User: A phenylalanine in a target loop, surrounded by binder side chains, marks this site on an OTU protein from Kickxellaceae.

The target, possibly one domain of the protein: MSDLKETTLSELEARHRKEKKELIAQISSLKRTVAKGDKRKKKEVTAEIEGLNKQLNERHDSELKQLNSTVEQPLESPLQQHQAQETDNTRTETPVSLLNHADVDANDLPLDQVTGGLYGVGAAAKRSSGKKNKAKTRLQRRAEELKRMQDEAEDEAQDMVDMAAVESEAMNKLATSAGLCVMDIRPDGHCLYSAFADQINTYHSQSTSYMEMRKRAAEYMRNHSDDFFPFMVHDNGDMFDSSDFDNYCNRIENTADWGGQQEITALSHALKLPVHIYQTDAPVLRIGEEIYDATDPIRLSYHRHAYGLGEHYNSLHKTA

The starting minibinder: NAERLRELLERLKARMQETPGDISPELAEELEEAMEAYIESDDATPAALAEQVFEFYIDYNKRQ

This is the structural model for those sequences.
């Protein structure tokens, strides 16, 4: 039970981090729509950004609360936790407490400088060291570590924005040289399928959606499992079994999971169209071209650094 | 981590021999060479390795 809870919590936290990165990408895209000096648009975009952050934070908090109420904690009542039991357990504690917990002595130096002078008595004898030799409290060390982690995260975000801008300019030049222009697709987990849908809607006289593209990809993979199943493994390296593959196809159809080359290959066959993927650091990837021939292949651009997300797909349109 | 990823690559090659089949010794050798740089990288993961194996297989069949 506690192993299951830790695994489920870890998976939820990983999804929350991924969704946060997607939000950062959406925010970057929104900021790009604001012309310099356009105060009205800037105010509108700022308000939208605040709303998006609030909605995501509220959903993440709600999901954490649901996880906690669904998985019974070994500790007793939450209201009393604050005082009744001193021990150990708590139970929300993992087996890690067996290893030297964390919860109590080794790391519980909260009785340090802040409240008691005992520790300071010995150190005060060295008062000559007014520089930065004074011992830091446990709370001060934690606050400094959190600040450092925040500063590192801000630096990484800026580096990702810089790389995204360089990649975007290079992609625009590549597309222009091919008689194409980049049509931005919303930077979320549906982006591959939305880009396919845009191509179909624009060049193949149909009205379709990312949901239909997900359905078509999943359906093709289910019906041609021998072409996909052997190449699939879990994050831990275990090979898929039949149930895992069925679950994967269900996730492709019914969730916001990112798509990759298996789904692109599946869609090329399902649509009977070649797919051309433009990349700034590699030749155009051509899928299905030996089998299918079309005046208008599916034309997408692949971005490695868009908005800090890693994979992102946009649609490519022919210029007038 | 590299050793585990090499073991995974061997399992993938074995499964590919069963389905879809047609895994020539030349393909297997080229695959191992192509994946080596990724297997040695700090960011290598099992799922990403498997995706690259799929991409390699599709591209290899295109060149035939």
């Amino acid at each position: 039970m506690s192993d299951l809870k830790e695994t489920t919590l870890s998976e939820l936290e990983a999804r929350h981090r991924k969704e946060k990165k997607e939000l950062i990408a959406q925010i970057s895209s929104l900021k790009r729509t604001v012309a310099k000096g356009d105060k009205r648009k800037k105010k509108e975009v700022t308000a939208e950004i605040e709303g998006l952050n609030k909605q995501l934070n509220e959903r993440h908090d709600s999901e954490l609360k649901q996880l906690n109420s669904t998985v019974e904690q070994p500790l007793e009542s939450p209201l009393q936790q604050h005082q009744a039991q001193e021990t150990d357990n708590t139970r929300t504690e993992t087996p890690v407490s067996l290893l030297n917990h964390a919860d109590v002595d080794a790391n519980d130096l909260p009785l340090d400088q802040v409240t008691g002078g005992l520790y300071g008595v010995g150190a005060a004898a060295k008062r000559s060291s007014g520089k930065k030799n004074k011992a830091k409290t446990r709370l001060q060390r934690r606050a400094e570590e959190l600040k450092r982690m925040q500063d590192e995260a801000e630096d990484e975000a800026q580096d990702m924005v810089d790389m995204a801008a360089v990649e975007s300019e290079a992609m625009n030049k590549l597309a222009t040289s091919a008689g194409l222009c980049v049509m931005d697709i919303r930077p979320d987990g549906h982006c591959l399928y939305s880009a396919f849908a845009d191509q179909i809607n624009t060049y193949h006289s149909q009205s379709t959606s990312y949901m239909e593209m997900r359905k078509r990809a999943a359906e093709y993979m289910r019906n041609h499992s021998d072409d996909f199943f052997p190449f699939m493994v879990h994050d831990n390296g275990d090979m898929f079994d039949s149930s895992d593959f069925d679950n994967y196809c269900n996730r492709i159809e019914n969730t916001a999971d990112w798509g990759g080359q298996q789904e692109i290959t599946a869609l090329s066959h399902a649509l009977k169209l070649p797919v051309h993927i433009y990349q700034t650091d590699a030749p155009v990837l051509r899928i299905g071209e030996e089998i299918y021939d079309a005046t208008d292949p599916i034309r997408l651009s692949y971005h490695r650094h868009a908005y800090g997300l890693g994979e992102h797909y946009n649609s490519l349109h022919k210029t007038a | 981590n590299a050793e585990r990823l090499r073991e995974l690559l061997e399992r993938l090659k074995a499964r590919m021999q069963e389905t879809p089949g047609d895994i020539s010794p030349e393909l297997a050798e080229e695959l191992e060479e192509a994946m080596e740089a990724y297997i040695e990288s700090d960011d290598a993961t099992p799922a990403a390795l498997a995706e690259q194996v799929f991409e390699f297989y599709i591209d290899y069949n295109k060149r035939q």

How do they meet?

Model: Nothing here is measured; all structures and effects on binding are computed. That phenylalanine is F231, enclosed by L12, M16 and P20 from the binder's first helix and V53, F54 and Y57 from its third. Residues numbered above 200 are the target's, and every mutation is in the binder. Each variant is made from the template, the best design so far.

User: Are R11→S, M16→I and P46→H predicted to let the binder engage the target more strongly?

Model: No, far less strongly, by prediction. In the template, R11 hydrogen-bonds to the G237 backbone and lies against M239, M16 touches F231, and P46 rests on the loop from D235 to G237. The variant cannot be placed reliably, so its contacts cannot tell us which change matters.

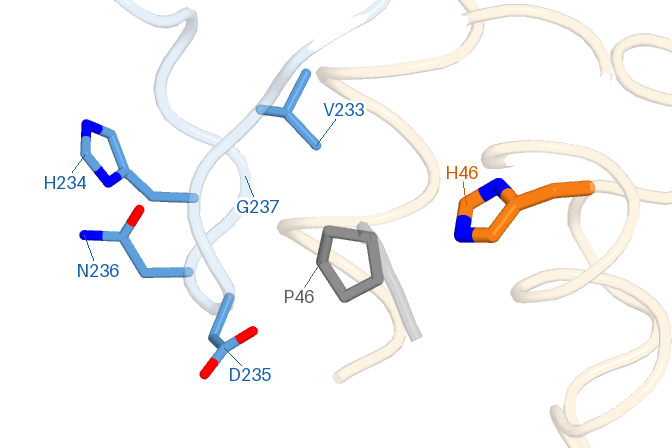
P46→H, laid onto the template's pose near target residues V233 to G237, with the old side chain gray, the new one orange and the target's residues blue. Throughout, dashed lines are the polar contacts of just the one model drawn; only those that persist from model to model count as bonds in the text.

User: Is the variant with R11→G, R15→D and P20→V worth pursuing?

Model: No, it is predicted to bind far worse. R11 and R15 normally flank M239 and hydrogen-bond to the backbone at G237 and F240, while P20 meets F231. No dependable pose emerges, but glycine and aspartate plausibly lack the reach and side-chain donors to replace the arginines.

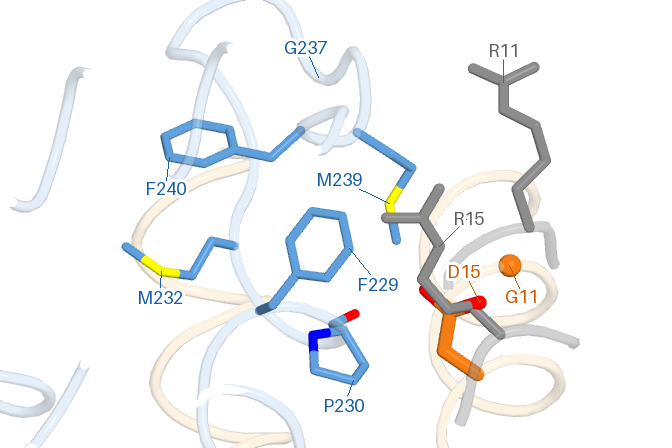
R15→D and R11→G, with target P230, G237, M239 and F240.

User: I need a binder at least as good as the template. Does Y57→V with K62→W clear that bar?

Model: No, its predicted binding falls far short. V57 still touches F231, though with a smaller side chain. W62 trades lysine's hydrogen bond to the R286 backbone and contact with E290 for H269, G288 and I291, and binder L8 leaves G237. The new packing apparently fails to repay the losses.

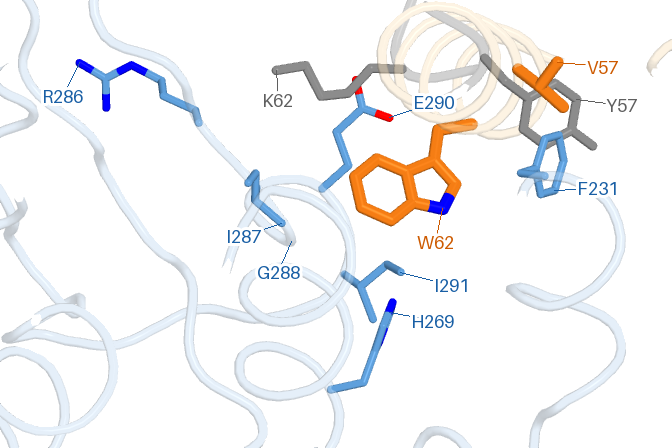
K62→W and Y57→V, with target F231, H269, R286, E290 and I291.

User: Should P20→G, E55→Y and K62→H strengthen the modelled binding?

Model: No, they weaken it in the model. G20 gives up F231, Y55 meets L285 where glutamate met Q261, and H62 only grazes E290 and I291, without the bond to R286. The binder also shifts, separating its L8 from G237 and its T19 from D226.

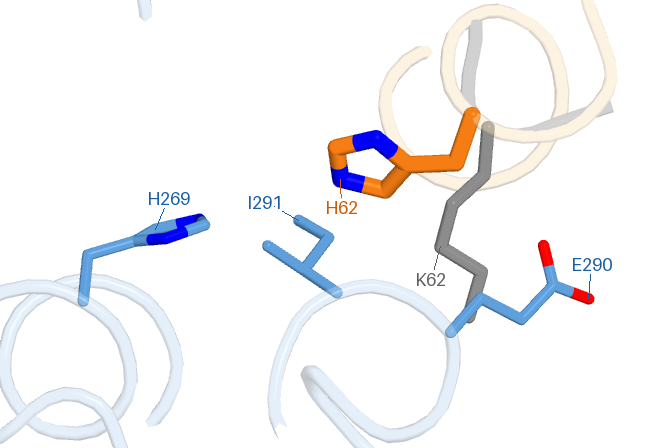
K62→H near target H269, E290 and I291, with the template laid onto the variant's pose.

User: Is M16→I with A47→S and E55→S worth following up?

Model: No, expect much poorer binding. In the template, M16 lies against F231, A47 skims the loop from V233 to D235, and E55 meets Q261. Branched isoleucine may fit beside F231 less well than flexible methionine, but the variant's placement is too uncertain to confirm that.

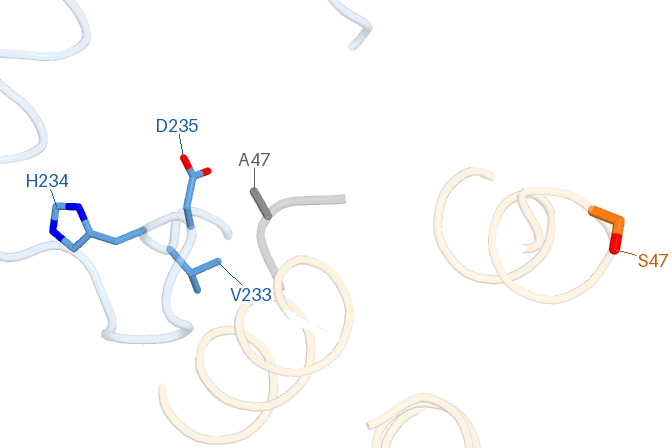
A47→S, laid onto the template's pose beside target V233, H234 and D235.

User: Does the variant with R15→W, A47→I and A50→M at least equal the template?

Model: No, it is predicted to fall well below it. It replaces the arginine bonded to F240 and enlarges both alanines beside V233. Crowding against that loop is a possible cause, though there is no trustworthy pose to check.

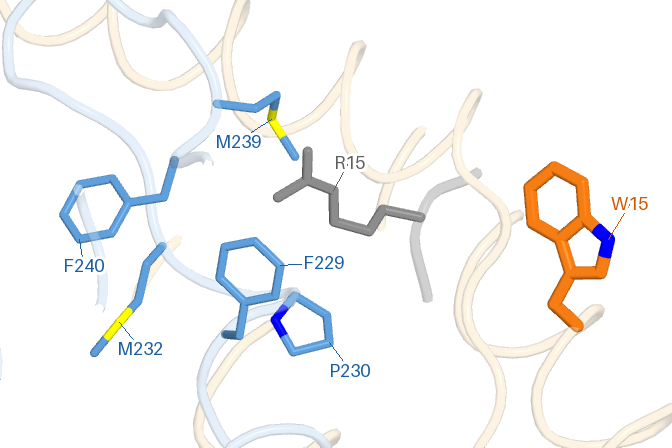
R15→W, laid onto the template's pose near target P230, M239 and F240.

User: Will A50→G, E55→Q and Y60→W give a tighter predicted hold?

Model: No, the predicted hold is far weaker. In the template's third helix, A50 touches V233, E55 touches Q261, and Y60 has no lasting target contact. The variant finds no clear position, which leaves the loss unexplained.

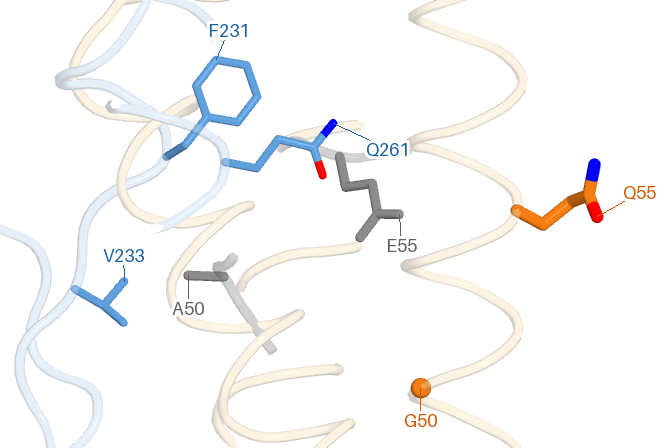
E55→Q and A50→G, laid onto the template's pose with target F231, V233 and Q261.

User: Is there reason to pursue L12→M, V53→M and E55→D?

Model: No, computed binding is far worse. L12 sits against F231 and M239, V53 against F231, and E55 against Q261. Longer methionines might disturb the fit around the target's ring, but the new contacts cannot be assigned.

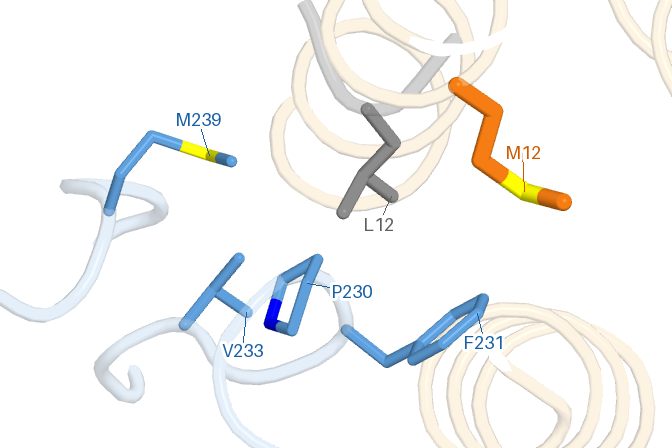
L12→M, laid onto the template's pose among target P230, F231, V233 and M239.

User: Does L12→P with P46→S meet the template's standard?

Model: No, it misses by a wide predicted margin. L12's contacts with F231 and M239 disappear, as do P46's with D235 to G237. Neither replacement keeps a steady contact, and the binder adopts a different pose. Proline lacks a backbone NH, so it may disrupt the first helix.

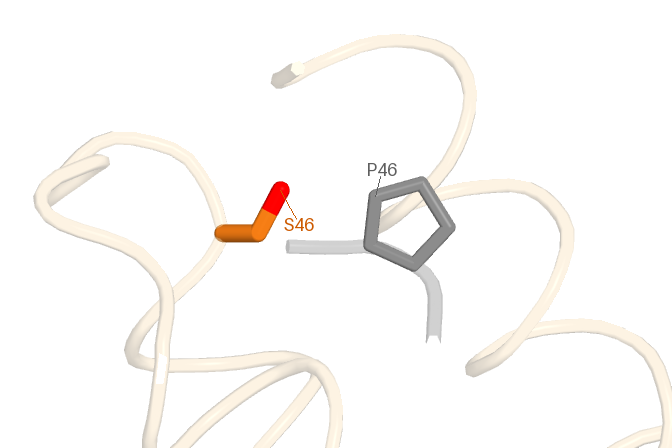
P46→S, with the template laid onto the variant's pose and no target residue near enough to draw.

User: Are A50→G and F54→W expected to make the binder engage more strongly?

Model: No, much less strongly in the prediction. A50 rests on V233, while F54 nestles among F228, F231, Q261, Q262 and T265. Without a reliable pose, the contacts cannot separate the lost methyl group from the enlarged ring.

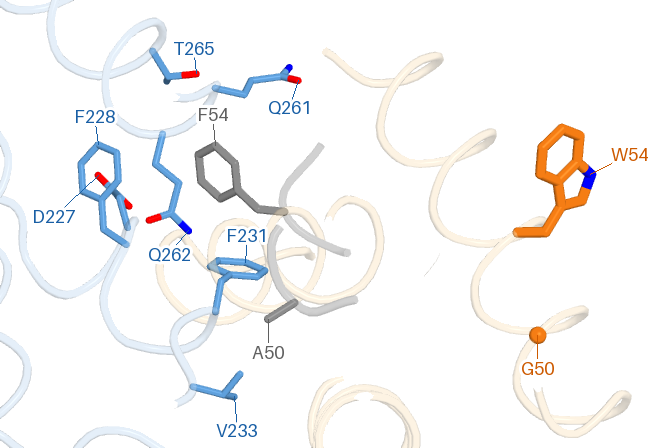
F54→W and A50→G, laid onto the template's pose with target F228, F231, V233 and Q262.

User: Is the variant with R15→M, A47→L and F54→Y worth taking further?

Model: No, it is modelled as a far poorer binder. Methionine cannot donate R15's hydrogen bond to F240, leucine adds bulk by the V233 loop, and tyrosine adds a hydroxyl to the ring beside F231. Any could contribute, and how this variant sits is unresolved.

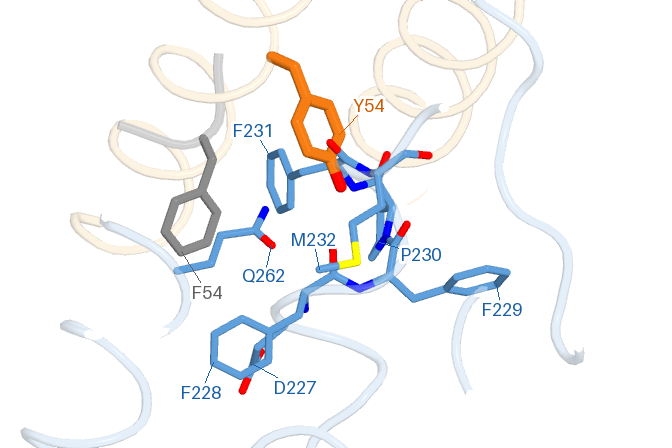
F54→Y, laid onto the template's pose near target D227, F228, F231 and Q262.

User: Does P20→Y with A47→R clear the bar the template sets?

Model: Yes, and its predicted binding far surpasses it. Y20 keeps proline's contact with F231, adds P230 and hydrogen-bonds to the D226 backbone. Where alanine only skimmed the loop, R47 forms a salt bridge with D235, although binder P46 loses touch with that residue. The longer side chains seem to reach polar partners on either side of F231. Both mutations enter the template.

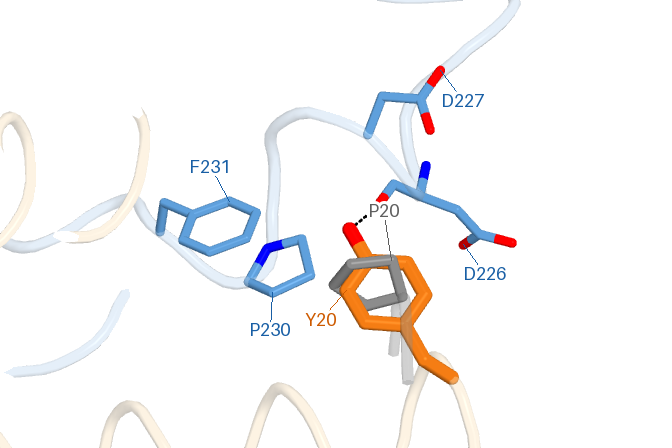
P20→Y, with target D226, D227, P230 and F231.

User: Will E51→L, F54→W and Y57→W strengthen the computed binding?

Model: Yes, it is computed to be stronger. L51 reaches Q262, where glutamate had no stable contact. W54 gives up F228 but retains F231, Q261, Q262 and T265, and hydrogen-bonds to the D227 backbone, as an indole NH can and a phenyl ring cannot. W57 stays on F231. Elsewhere, binder R47 gains H234 and K62 loses its bond to R286. All three mutations carry forward. Since F54→W fares badly alongside A50→G, its value probably depends on its neighbours.

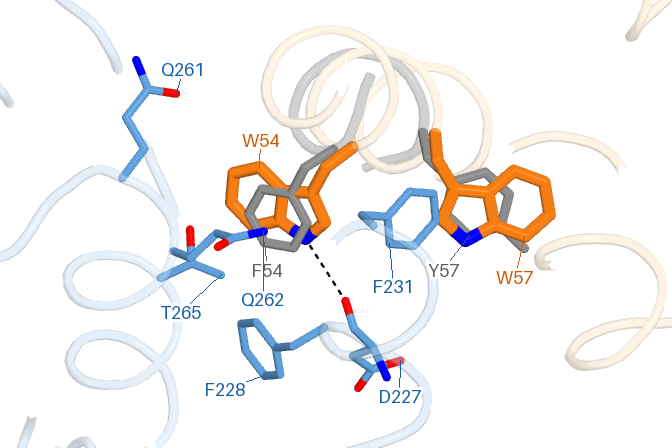
F54→W and Y57→W, with target D227, F231, Q261, Q262 and T265.

User: Is R15→F with L51→H and E55→Q worth pursuing?

Model: No, predicted binding drops sharply. F15 preserves arginine's packing against F229, P230 and M239, but not its hydrogen bond to F240. H51 meets Q261 instead of Q262, and Q55 merely brushes Q261, to which E55 hydrogen-bonds in this template. Binder R11 also loses M239, and L12 loses F231. Packing alone may be a poor substitute for those hydrogen bonds.

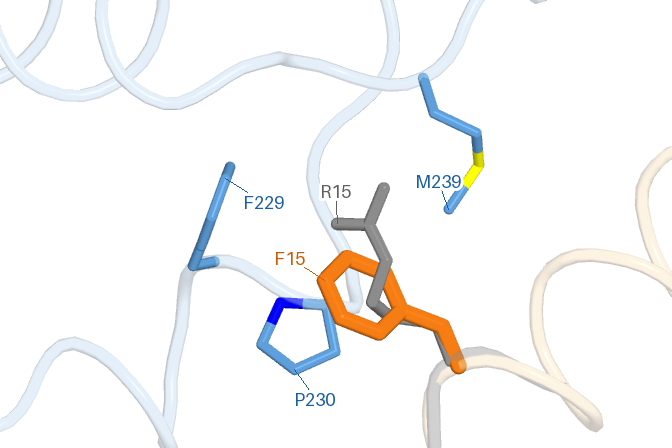
R15→F near target F229, P230 and M239, with the template laid onto the variant's pose.

User: Is the variant with A50→G, V53→T and W54→F at least as good as the template?

Model: No, it is expected to fall far short. F54 regains F228 but loses Q261, T265 and the bond to D227. T53 stays against F231 with a more polar side chain, and G50 scarcely reaches V233. As the pose shifts, binder R47 leaves V233 and H234, and K62 loses the template's salt bridge with E290. A poorer fit around F231 may be unsettling the whole helix.

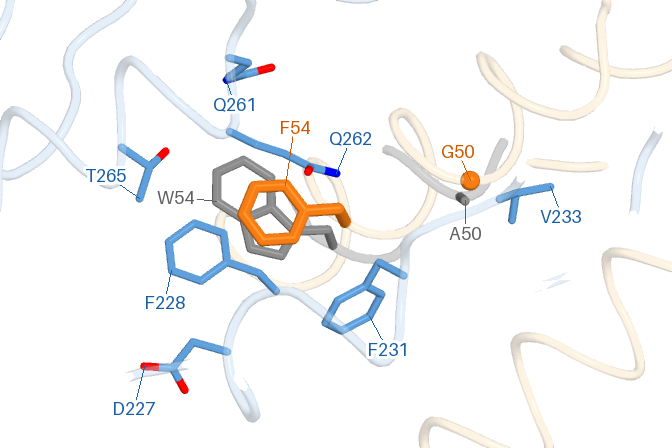
W54→F and A50→G, with target D227, F228, F231, V233 and Q262.

User: Will R47→A with A50→G increase the predicted strength of binding?

Model: No, it is predicted to bind about as strongly. A47 loses the D235 salt bridge and only skims the loop, and G50 loosens the contact with V233. Binder L8 picks up V233, while P46 leaves N236. The template stays. This suggests that the salt bridge is dispensable here and that Y20 may explain more of the earlier gain, though no variant isolates it. It also cautions against blaming A50→G alone for the earlier losses.

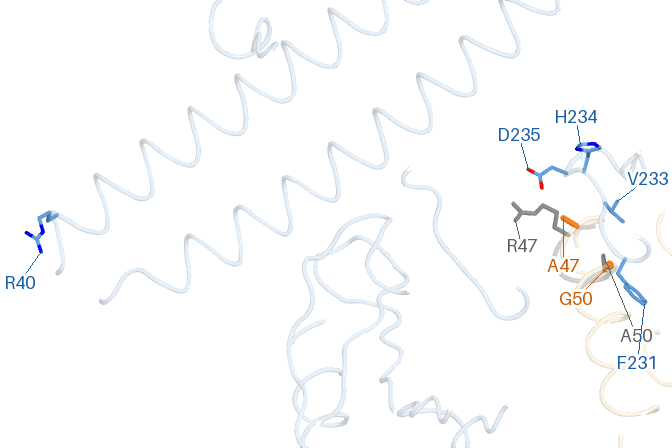
R47→A and A50→G, with target R40, F231, V233, H234 and D235.

User: Which design comes out best, and what does this target want?

Model: The best carries P20→Y, A47→R, E51→L, F54→W and Y57→W. It is predicted to bind far better than the start, with a confidently modelled interface.

Its sequence: NAERLRELLERLKARMQETYGDISPELAEELEEAMEAYIESDDATPRALALQVWEFWIDYNKRQ

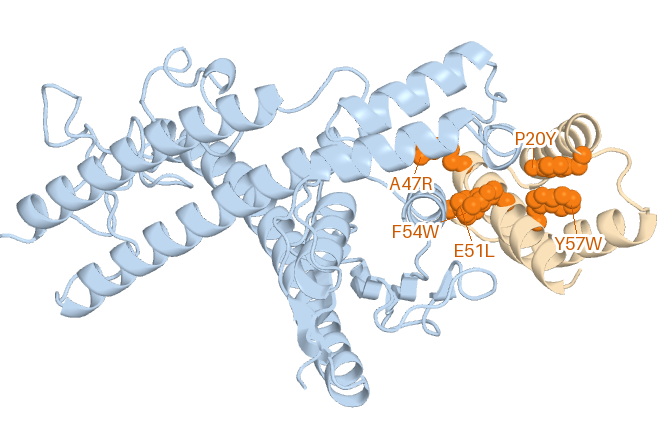
The final complex, with the target pale blue, the binder pale orange and side chains that differ from the start as orange spheres.

The predictions favor a hydrophobic enclosure for target F231: aliphatic side chains at binder L12, M16 and V53, and aromatic ones at Y20, W54 and W57. They also favor donors that reach the target's backbone, with R11 bonding to G237, R15 to F240, Y20 to D226 and W54 to D227. Along the third helix, the preferred design sets P46 against N236 and G237, L51 against Q262, E55 by Q261 and K62 by E290. Positions 47 and 50 look more forgiving, accepting alanine and glycine together.

The predictions disfavor variants that replace the arginines at 11 and 15 or the lysine at 62, put proline at 12, or make the side chains around F231 smaller. Because the mutations always come in groups, each of these single-position preferences is an inference.